# Substitutions in a nanobody against a glyoxalase-family protein

The target is a glyoxalase/fosfomycin resistance/dioxygenase domain-containing protein from Pseudonocardiaceae.

Target sequence: MTVVTIPILPSPDLDATARFYATLGFTTQERHPEYLLASRPDGAELHFYEQEKVDPKTDAGGCYLRFTSATEARSLHETWSALSLDGARLDAPVETDYGLLEFALVDPHGNLVRVGGFLGH

Starting nanobody, numbered sequentially along the chain: QVQLVETGGGLVQPGGSLRLSCTASGFTVRDYHMTWYRQAPGKQRELVAVILPYSDEANYTDSVRGRFTISRDNTKNMVYLQMNSLKPEDTAVYYCNVEASDSWGQGTQVTVSS

Backbone model:
Amino acid sequence: MTVVTIPILPSPDLDATARFYATLGFTTQERHPEYLLASRPDGAELHFYEQEKVDPKTDAGGCYLRFTSATEARSLHETWSALSLDGARLDAPVETDYGLLEFALVDPHGNLVRVGGFLGH
Amino acid sequence: QVQLVETGGGLVQPGGSLRLSCTASGFTVRDYHMTWYRQAPGKQRELVAVILPYSDEANYTDSVRGRFTISRDNTKNMVYLQMNSLKPEDTAVYYCNVEASDSWGQGTQVTVSS
Repeated sequence: MTVVTIPILPSPDLDATARFYATLGFTTQERHPEYLLASRPDGAELHFYEQEKVDPKTDAGGCYLRFTSATEARSLHETWSALSLDGARLDAPVETDYGLLEFALVDPHGNLVRVGGFLGH
Repeated sequence: QVQLVETGGGLVQPGGSLRLSCTASGFTVRDYHMTWYRQAPGKQRELVAVILPYSDEANYTDSVRGRFTISRDNTKNMVYLQMNSLKPEDTAVYYCNVEASDSWGQGTQVTVSS
């Protein structure tokens, strides 16, 4: 028996969200009038629900995409850094004292996408 | 599994052109960000160009913008880098890569020398 956990994040404009996350490598799996299902080839899945107004300070959600290795996370950061991410913030990677390389992306509506990968040695 | 093979490098005069090719196996190039990197002797590897999945949209580092064009051929599962107006500072080993991957090919040497 397998259970997966999928973050569900708010969006005031699901079409804009689909376009933004396509830039990050997500593909729309299903698009319903008030709900969006998106996934990446590496198995990451995010869902979005329509919320007419999203205050990025108070309403935004978060998720954590954790790769097996810091090398994978660093490579993703290099790829995302080369993109035009209008309305988003992409932070530099930080090696944490708890054994992970981590960075954050904040999408145009304030949702946090944290990415990490284990430091190997 | 994931394999990337770069070809098309060579010796060229300043101002010349080369077209690099990347043959991908183990994945479909349409589905991923595909990138070109380069590494000159004694320097850190740098990203040169990226092309987005499912589109022709691309972005470039400032030093090559307007001179280099990344593209892909989804039917052949290949990625290209057209390099025009080559300069001596473009001399490097060029690598393609697929987003988030730690798999690298051997690269292809580009030498721009008069």

All structures and binding effects here come from computation rather than measurement.

1. The nanobody's Asp31 grazes target Pro41, while its Glu99 forms a salt bridge with target Arg40 and rests on Thr79. What is your verdict on Asp31→Gln/Glu99→Arg: a help, a hindrance, or neither? A predicted hindrance, so the starting design remains the incumbent. No reliable binding pose emerges. Arginine may be repelled by target Arg40, but the two substitutions cannot be judged separately.

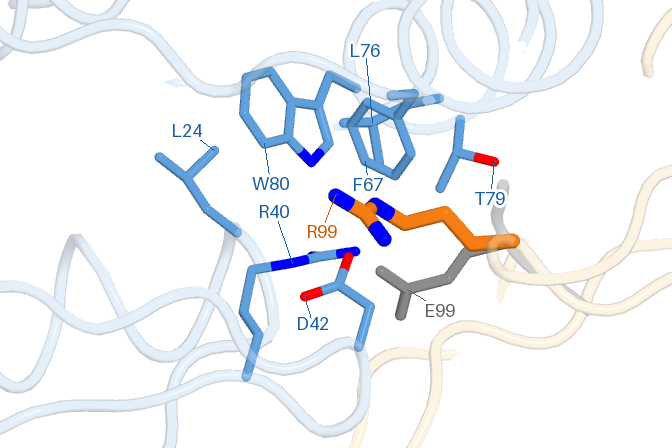
Glu99→Arg laid onto the earlier pose, with the old side chain gray, the new one orange, and target residues including Arg40 and Thr79 blue. Each close-up shows one of several predicted models, with close polar atoms joined by dashes; the text goes by what most predictions agree on, which may be fewer bonds.

2. The binder's His33 hydrogen-bonds to the backbone of target Thr23 and lies against Leu24, Thr79 and Leu83; binder Asp102 touches target Thr71. Is His33→Tyr/Asp102→Ser harmful or helpful to the complex? Harmful, by prediction. The mutant cannot be placed with confidence. Tyrosine may be too long to reproduce histidine's hydrogen bond, though the serine could also contribute.

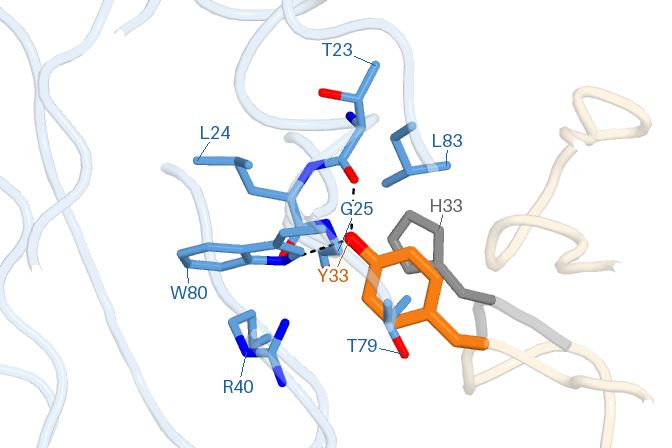
His33→Tyr among target Thr23, Leu24, Thr79 and Leu83.

3. Glu99→Leu alters only the binder residue that pairs with target Arg40 and leans on Thr79. In terms of binding, is this an improvement or a regression over the incumbent? A computed regression, with no dependable pose. Leucine offers similar bulk without charge or side-chain hydrogen bonding, which suggests that hydrophobic contact alone is a poor replacement for glutamate here.

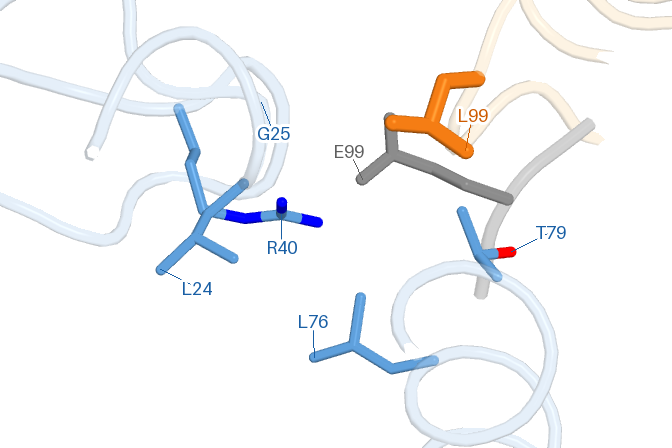
Glu99→Leu with target Arg40, Leu76 and Thr79.

4. The binder's Thr35 only brushes target Thr79, and its Asp102 sits against target Thr71. How would you characterise the effect of Thr35→Tyr/Asp102→Tyr? Unfavourable: modelled binding suffers. The arrangement of the complex becomes uncertain. Either large ring might crowd the target helix that carries these threonines, but there are no trustworthy contacts to confirm it.

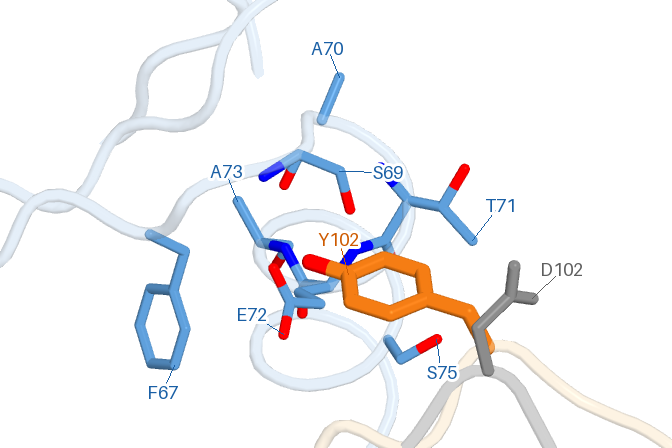
Asp102→Tyr laid onto the earlier pose, near target Thr71, Glu72 and Ser75.

5. In the binder's CDR3 loop, Glu99 meets target Arg40 and Thr79, and Ala100 nestles against target Phe67 and Leu76. Will the target be bound less tightly after Glu99→Ile/Ala100→Tyr? Yes, less tightly, the prediction says, and it offers no convincing pose. Hydrophobic neighbours need not mean spare room for a ring, and losing the acid could also explain the result.

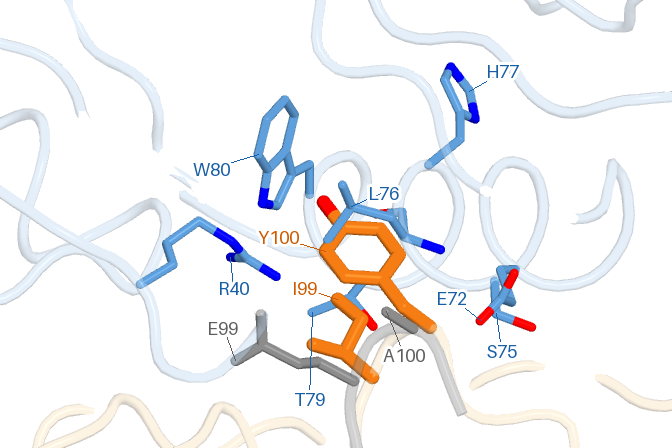
Glu99→Ile/Ala100→Tyr laid onto the earlier pose, with target Arg40, Leu76 and Thr79.

6. Glu99→Thr/Ala100→Gln puts neutral polar side chains at the same binder positions, which face target Arg40 and Thr79, and Phe67 and Leu76, respectively. Would you call it a help, a hindrance, or neither? A hindrance to predicted binding. The pose is unresolved. Threonine lacks glutamate's reach and charge, and glutamine needs more room than alanine; either might be responsible.

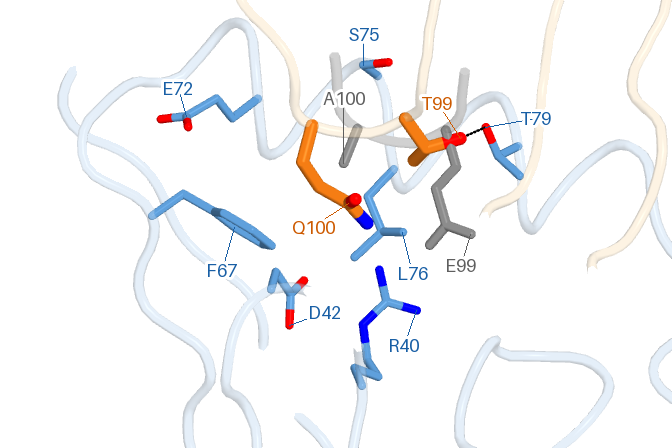
Glu99→Thr/Ala100→Gln with target Arg40, Phe67, Leu76 and Thr79.

7. Pro53, in the binder's CDR2 loop, lightly touches target Ala22 and Gly25. Is Pro53→Leu helpful or harmful to the complex? It is computed to be harmful, and no clear binding mode appears. Proline restricts the backbone, so its value may lie in shaping the loop, something a more flexible leucine would do less well.

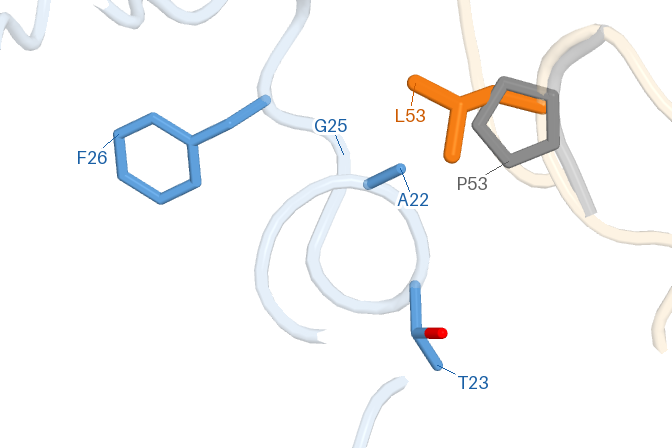
Pro53→Leu laid onto the earlier pose, beside target Ala22, Thr23 and Gly25.

8. Pro53→Tyr places an aromatic ring where the binder's proline skims target Ala22 and Gly25. Is this mutant an improvement or a regression over the incumbent? A regression in predicted binding, again without a reliable pose. With both an aliphatic and an aromatic replacement losing, this position probably prefers proline's compactness, its rigidity, or both.

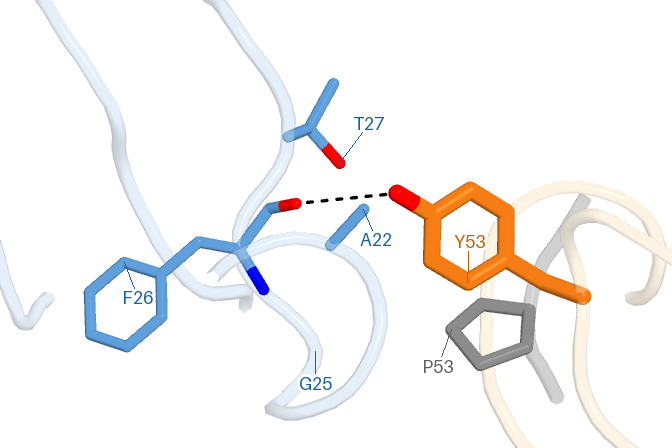
Pro53→Tyr with target Ala22, Gly25, Phe26 and Thr27.

9. The binder's His33 bonds to the target backbone at Thr23, amid Leu24, Thr79 and Leu83, and binder Asp102 contacts target Thr71. How would you describe the effect of His33→Val/Asp102→Asn? Unfavourable: binding is expected to weaken. The mutant has no settled placement. Valine's side chain cannot make histidine's hydrogen bond, a plausible cause, although the accompanying substitution clouds the attribution.

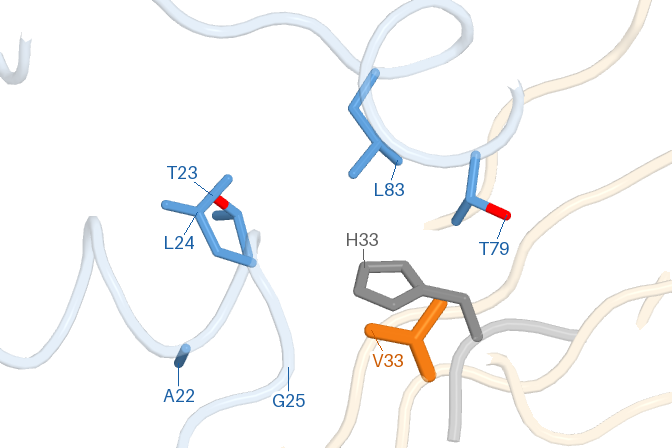
His33→Val among target Thr23, Leu24, Thr79 and Leu83.

10. The binder's Val50 lies against target Ala82 and Leu83, and its Tyr54 just reaches target Thr27. Will the target be held less tightly after Val50→Ile/Tyr54→Asn? No, far more tightly by prediction, and this mutant becomes the incumbent. Ile50 keeps the same partners, and Asn54 still only grazes target Thr27. Elsewhere, the backbones of binder Glu99 and Ala100 gain hydrogen bonds to target Thr79 and Ser75, respectively. Ala100 settles against target Ser75 and leaves Leu76, while binder Asp102 leaves target Thr71. Isoleucine's extra carbon may improve how the nanobody sits along the helix, but neither substitution is tested alone, so neither can claim the gain.

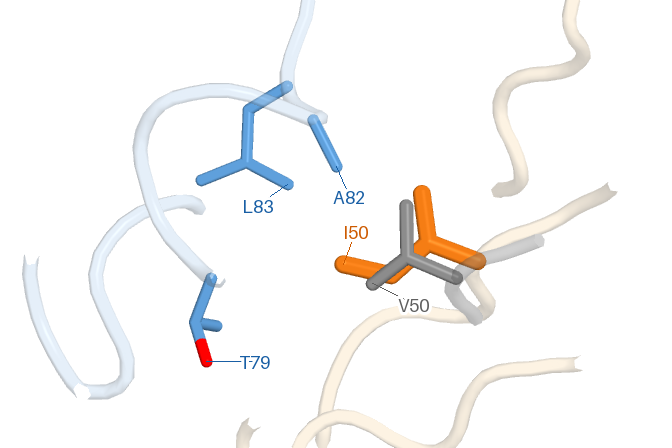
Val50→Ile with target Thr79, Ala82 and Leu83.

11. The binder's Ala100 now bonds through its backbone to target Ser75 and fits against Ser75 and Glu78. What is your verdict on Ala100→Ile: help, hindrance, or neither? A predicted hindrance. Ile100 makes only glancing contact with target Glu72, and binder Glu99 trades its backbone hydrogen bond to target Thr79 for simple packing. The branched side chain probably keeps the loop's backbone from approaching the helix closely.

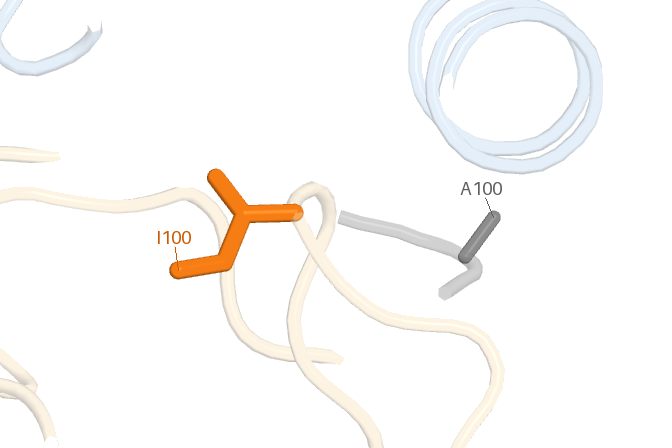
Ala100→Ile, with the old binder laid onto the new pose and no target residue near enough to draw.

12. Binder Asp31 scarcely meets target Pro41, whereas binder His33 holds the target's Thr23 backbone and touches Leu24, Thr79 and Leu83. Is Asp31→Ala/His33→Tyr harmful or helpful? Very harmful to the modelled complex, which has no credible pose. Tyrosine at 33 has now lost alongside two different substitutions, casting suspicion on it without isolating its effect.

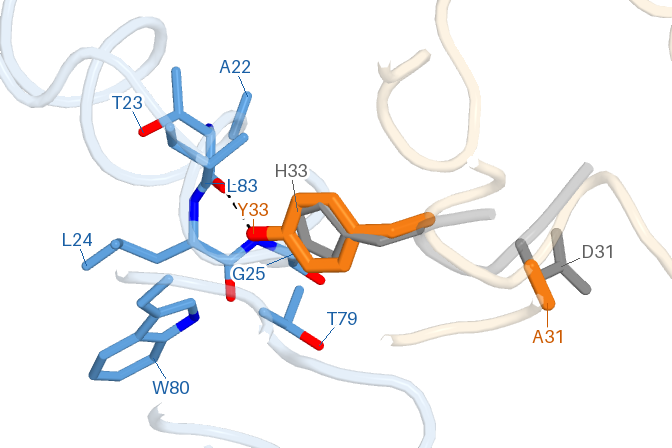
Asp31→Ala/His33→Tyr with target Thr23, Leu24, Thr79 and Leu83.

13. His33→Phe/Ser101→Gly replaces the binder histidine bonded to target Thr23, along with a serine that brushes target Ser75. Is it an improvement or a regression over the incumbent? A large regression in computed binding, with the placement left in doubt. Phenylalanine keeps a ring but lacks histidine's nitrogens, so aromatic character may not be enough. Glycine could also loosen CDR3.

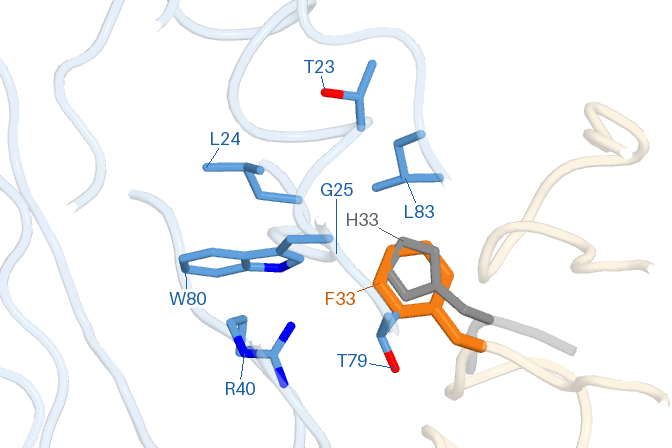
His33→Phe among target Thr23, Leu24, Thr79 and Leu83.

14. Binder Asp31 lies at the fringe of target Pro41, and binder Ala100 hugs target Ser75 and Glu78. How would you characterise Asp31→Glu/Ala100→Pro? Strongly unfavourable for predicted binding. Glu31 remains marginal, and Pro100 rests on target Phe67 instead. Binder Ile50 loses target Ala82, and binder Glu99 touches target Thr79 without its backbone hydrogen bond. Proline has no amide hydrogen to donate and constrains the loop, which may explain why the bond to target Ser75 also disappears.

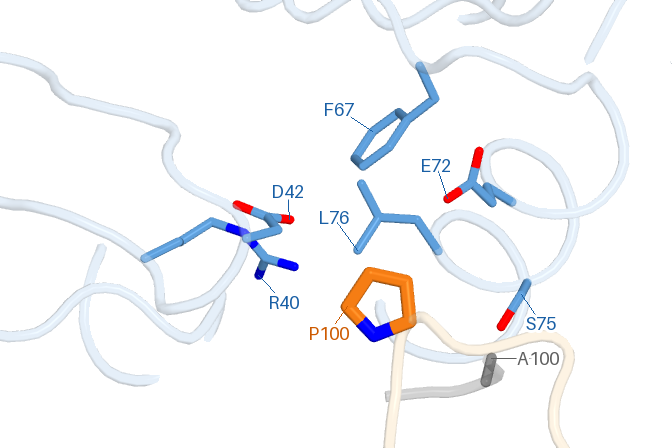
Ala100→Pro, with the old binder laid onto the new pose, near target Phe67, Ser75 and Leu76.

15. The incumbent's Glu99 pairs with target Arg40 and bonds through its backbone to target Thr79. Will the target be bound less tightly after Glu99→Arg alone? Yes, far less tightly in the prediction, and no firm pose is found. This time the charge reversal is isolated. A longer, positive side chain is probably unwelcome beside the target's own arginine.

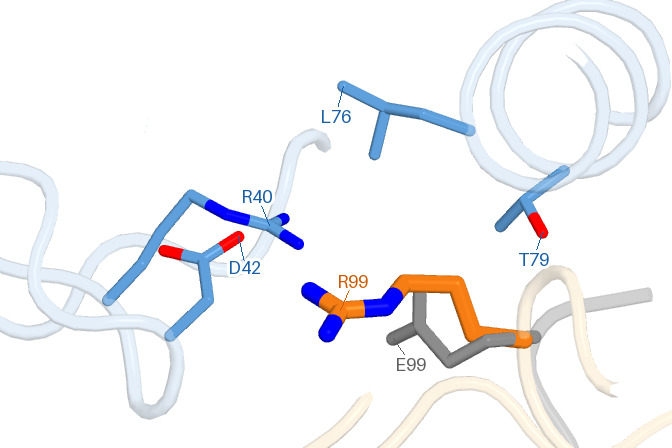
Glu99→Arg laid onto the earlier pose, with target Arg40, Asp42, Leu76 and Thr79.

16. The binder's Leu52 sits against target Thr23 and Leu83. Would you judge Leu52→Tyr a help, a hindrance, or neither? A major hindrance to modelled binding. The mutant cannot be positioned reliably. The likeliest reading is that space beside these target residues is too limited for a long, rigid aromatic side chain.

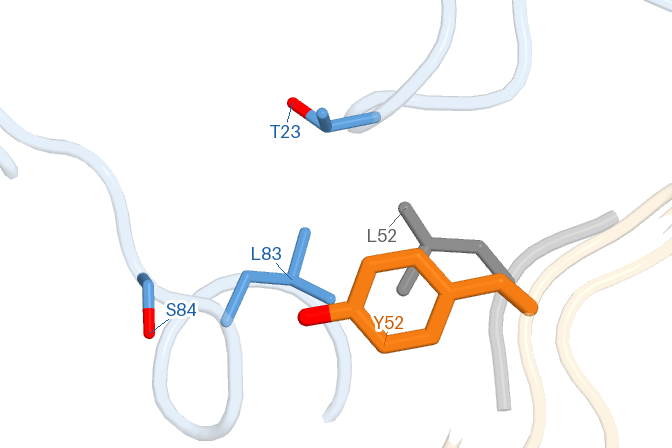
Leu52→Tyr with target Thr23, Leu83 and Ser84.

17. Binder Glu99 engages target Arg40 and Thr79, and binder Ala100 engages target Ser75 and Glu78. Is Glu99→Asp/Ala100→Ile helpful or harmful to the complex? Very harmful, as computed. Asp99 keeps the salt bridge, touches target Thr79 and bonds backbone to backbone with target Leu76, while Ile100 meets target Phe67. Binder Ile50 and Asp102 pick up target Thr79 and Thr71, respectively. These additions apparently cannot replace the earlier backbone bonds to target Ser75 and Thr79, and preserving the charge does not rescue the mutant.

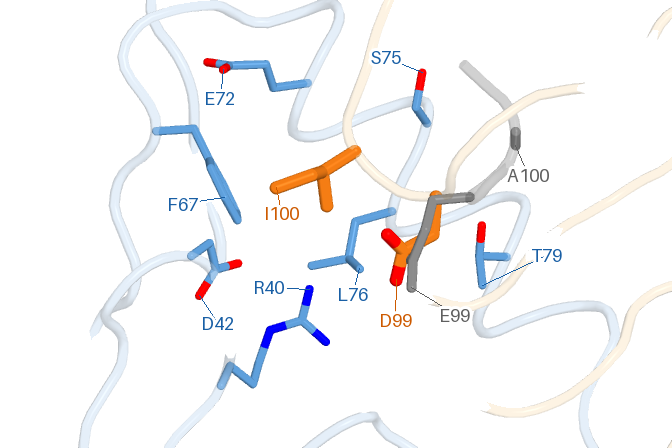
Glu99→Asp/Ala100→Ile with target Arg40, Phe67, Leu76 and Thr79.

18. Leu52→Val shortens the binder side chain that rests on target Thr23 and Leu83. Is this an improvement or a regression over the incumbent? A large improvement in predicted binding, and the substitution is kept. Val52 retains target Thr23 but gives up Leu83, so its contacts alone do not explain the gain. A smaller side chain may let neighbouring residues settle closer, which would also fit tyrosine's poor showing.

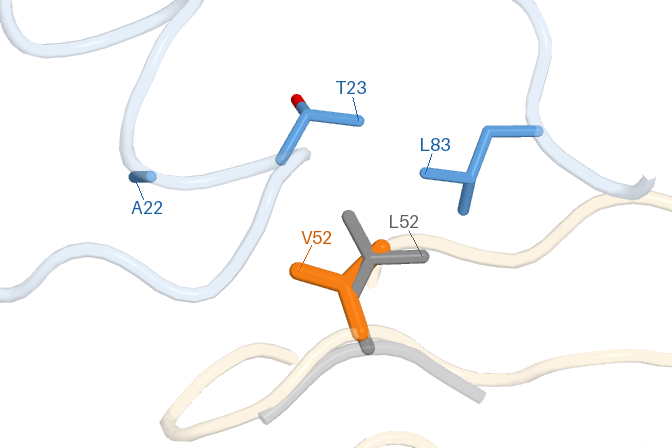
Leu52→Val with target Ala22, Thr23 and Leu83.

The best design overall carries Val50→Ile/Leu52→Val/Tyr54→Asn. It is predicted to bind far better than the starting nanobody, and its interface is modelled with confidence.

Final sequence: QVQLVETGGGLVQPGGSLRLSCTASGFTVRDYHMTWYRQAPGKQRELVAIIVPNSDEANYTDSVRGRFTISRDNTKNMVYLQMNSLKPEDTAVYYCNVEASDSWGQGTQVTVSS

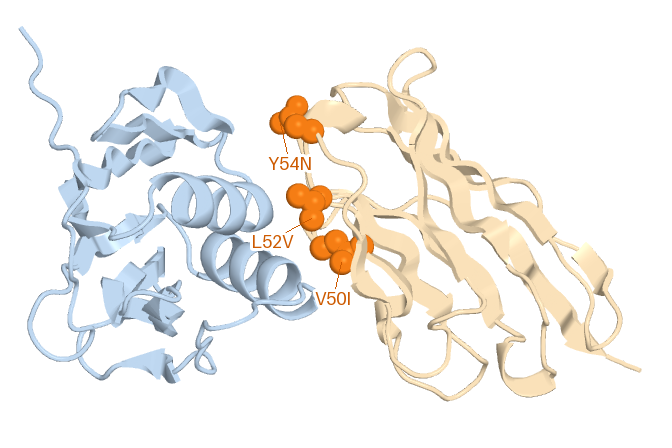
The whole final complex, with the target pale blue, the binder pale orange, and side chains that differ from the start as orange spheres.

What, then, does this target want from a binder? The predictions favour closely sized hydrophobic side chains in CDR2: isoleucine at 50 against target Thr79, Ala82 and Leu83, valine at 52 against target Thr23, and proline at 53 against target Gly25. The benefit of valine is isolated, whereas that of isoleucine is seen only together with asparagine at 54.

They also favour keeping histidine at 33, which combines packing with a hydrogen bond to the target's Thr23 backbone. In CDR3 they favour glutamate at 99 and a small alanine at 100, whose backbones bond to target Thr79 and Ser75. The salt bridge to target Arg40 is absent from the final model, so the loop's fit may matter more than that charge pair.

Around this core, binder Tyr37, Glu57 and Asn59 hydrogen-bond to target Glu78, Thr23 and the Ala82 backbone, respectively, while binder Tyr32 and Leu47 rest on target Pro41 and Ala82. No mutant varies these positions, so their preferences remain open.

The predictions argue most directly against tyrosine at 52, leucine or tyrosine at 53, arginine or leucine at 99, and isoleucine at 100. Paired substitutions also caution against replacing His33 or putting proline or other larger residues at 100.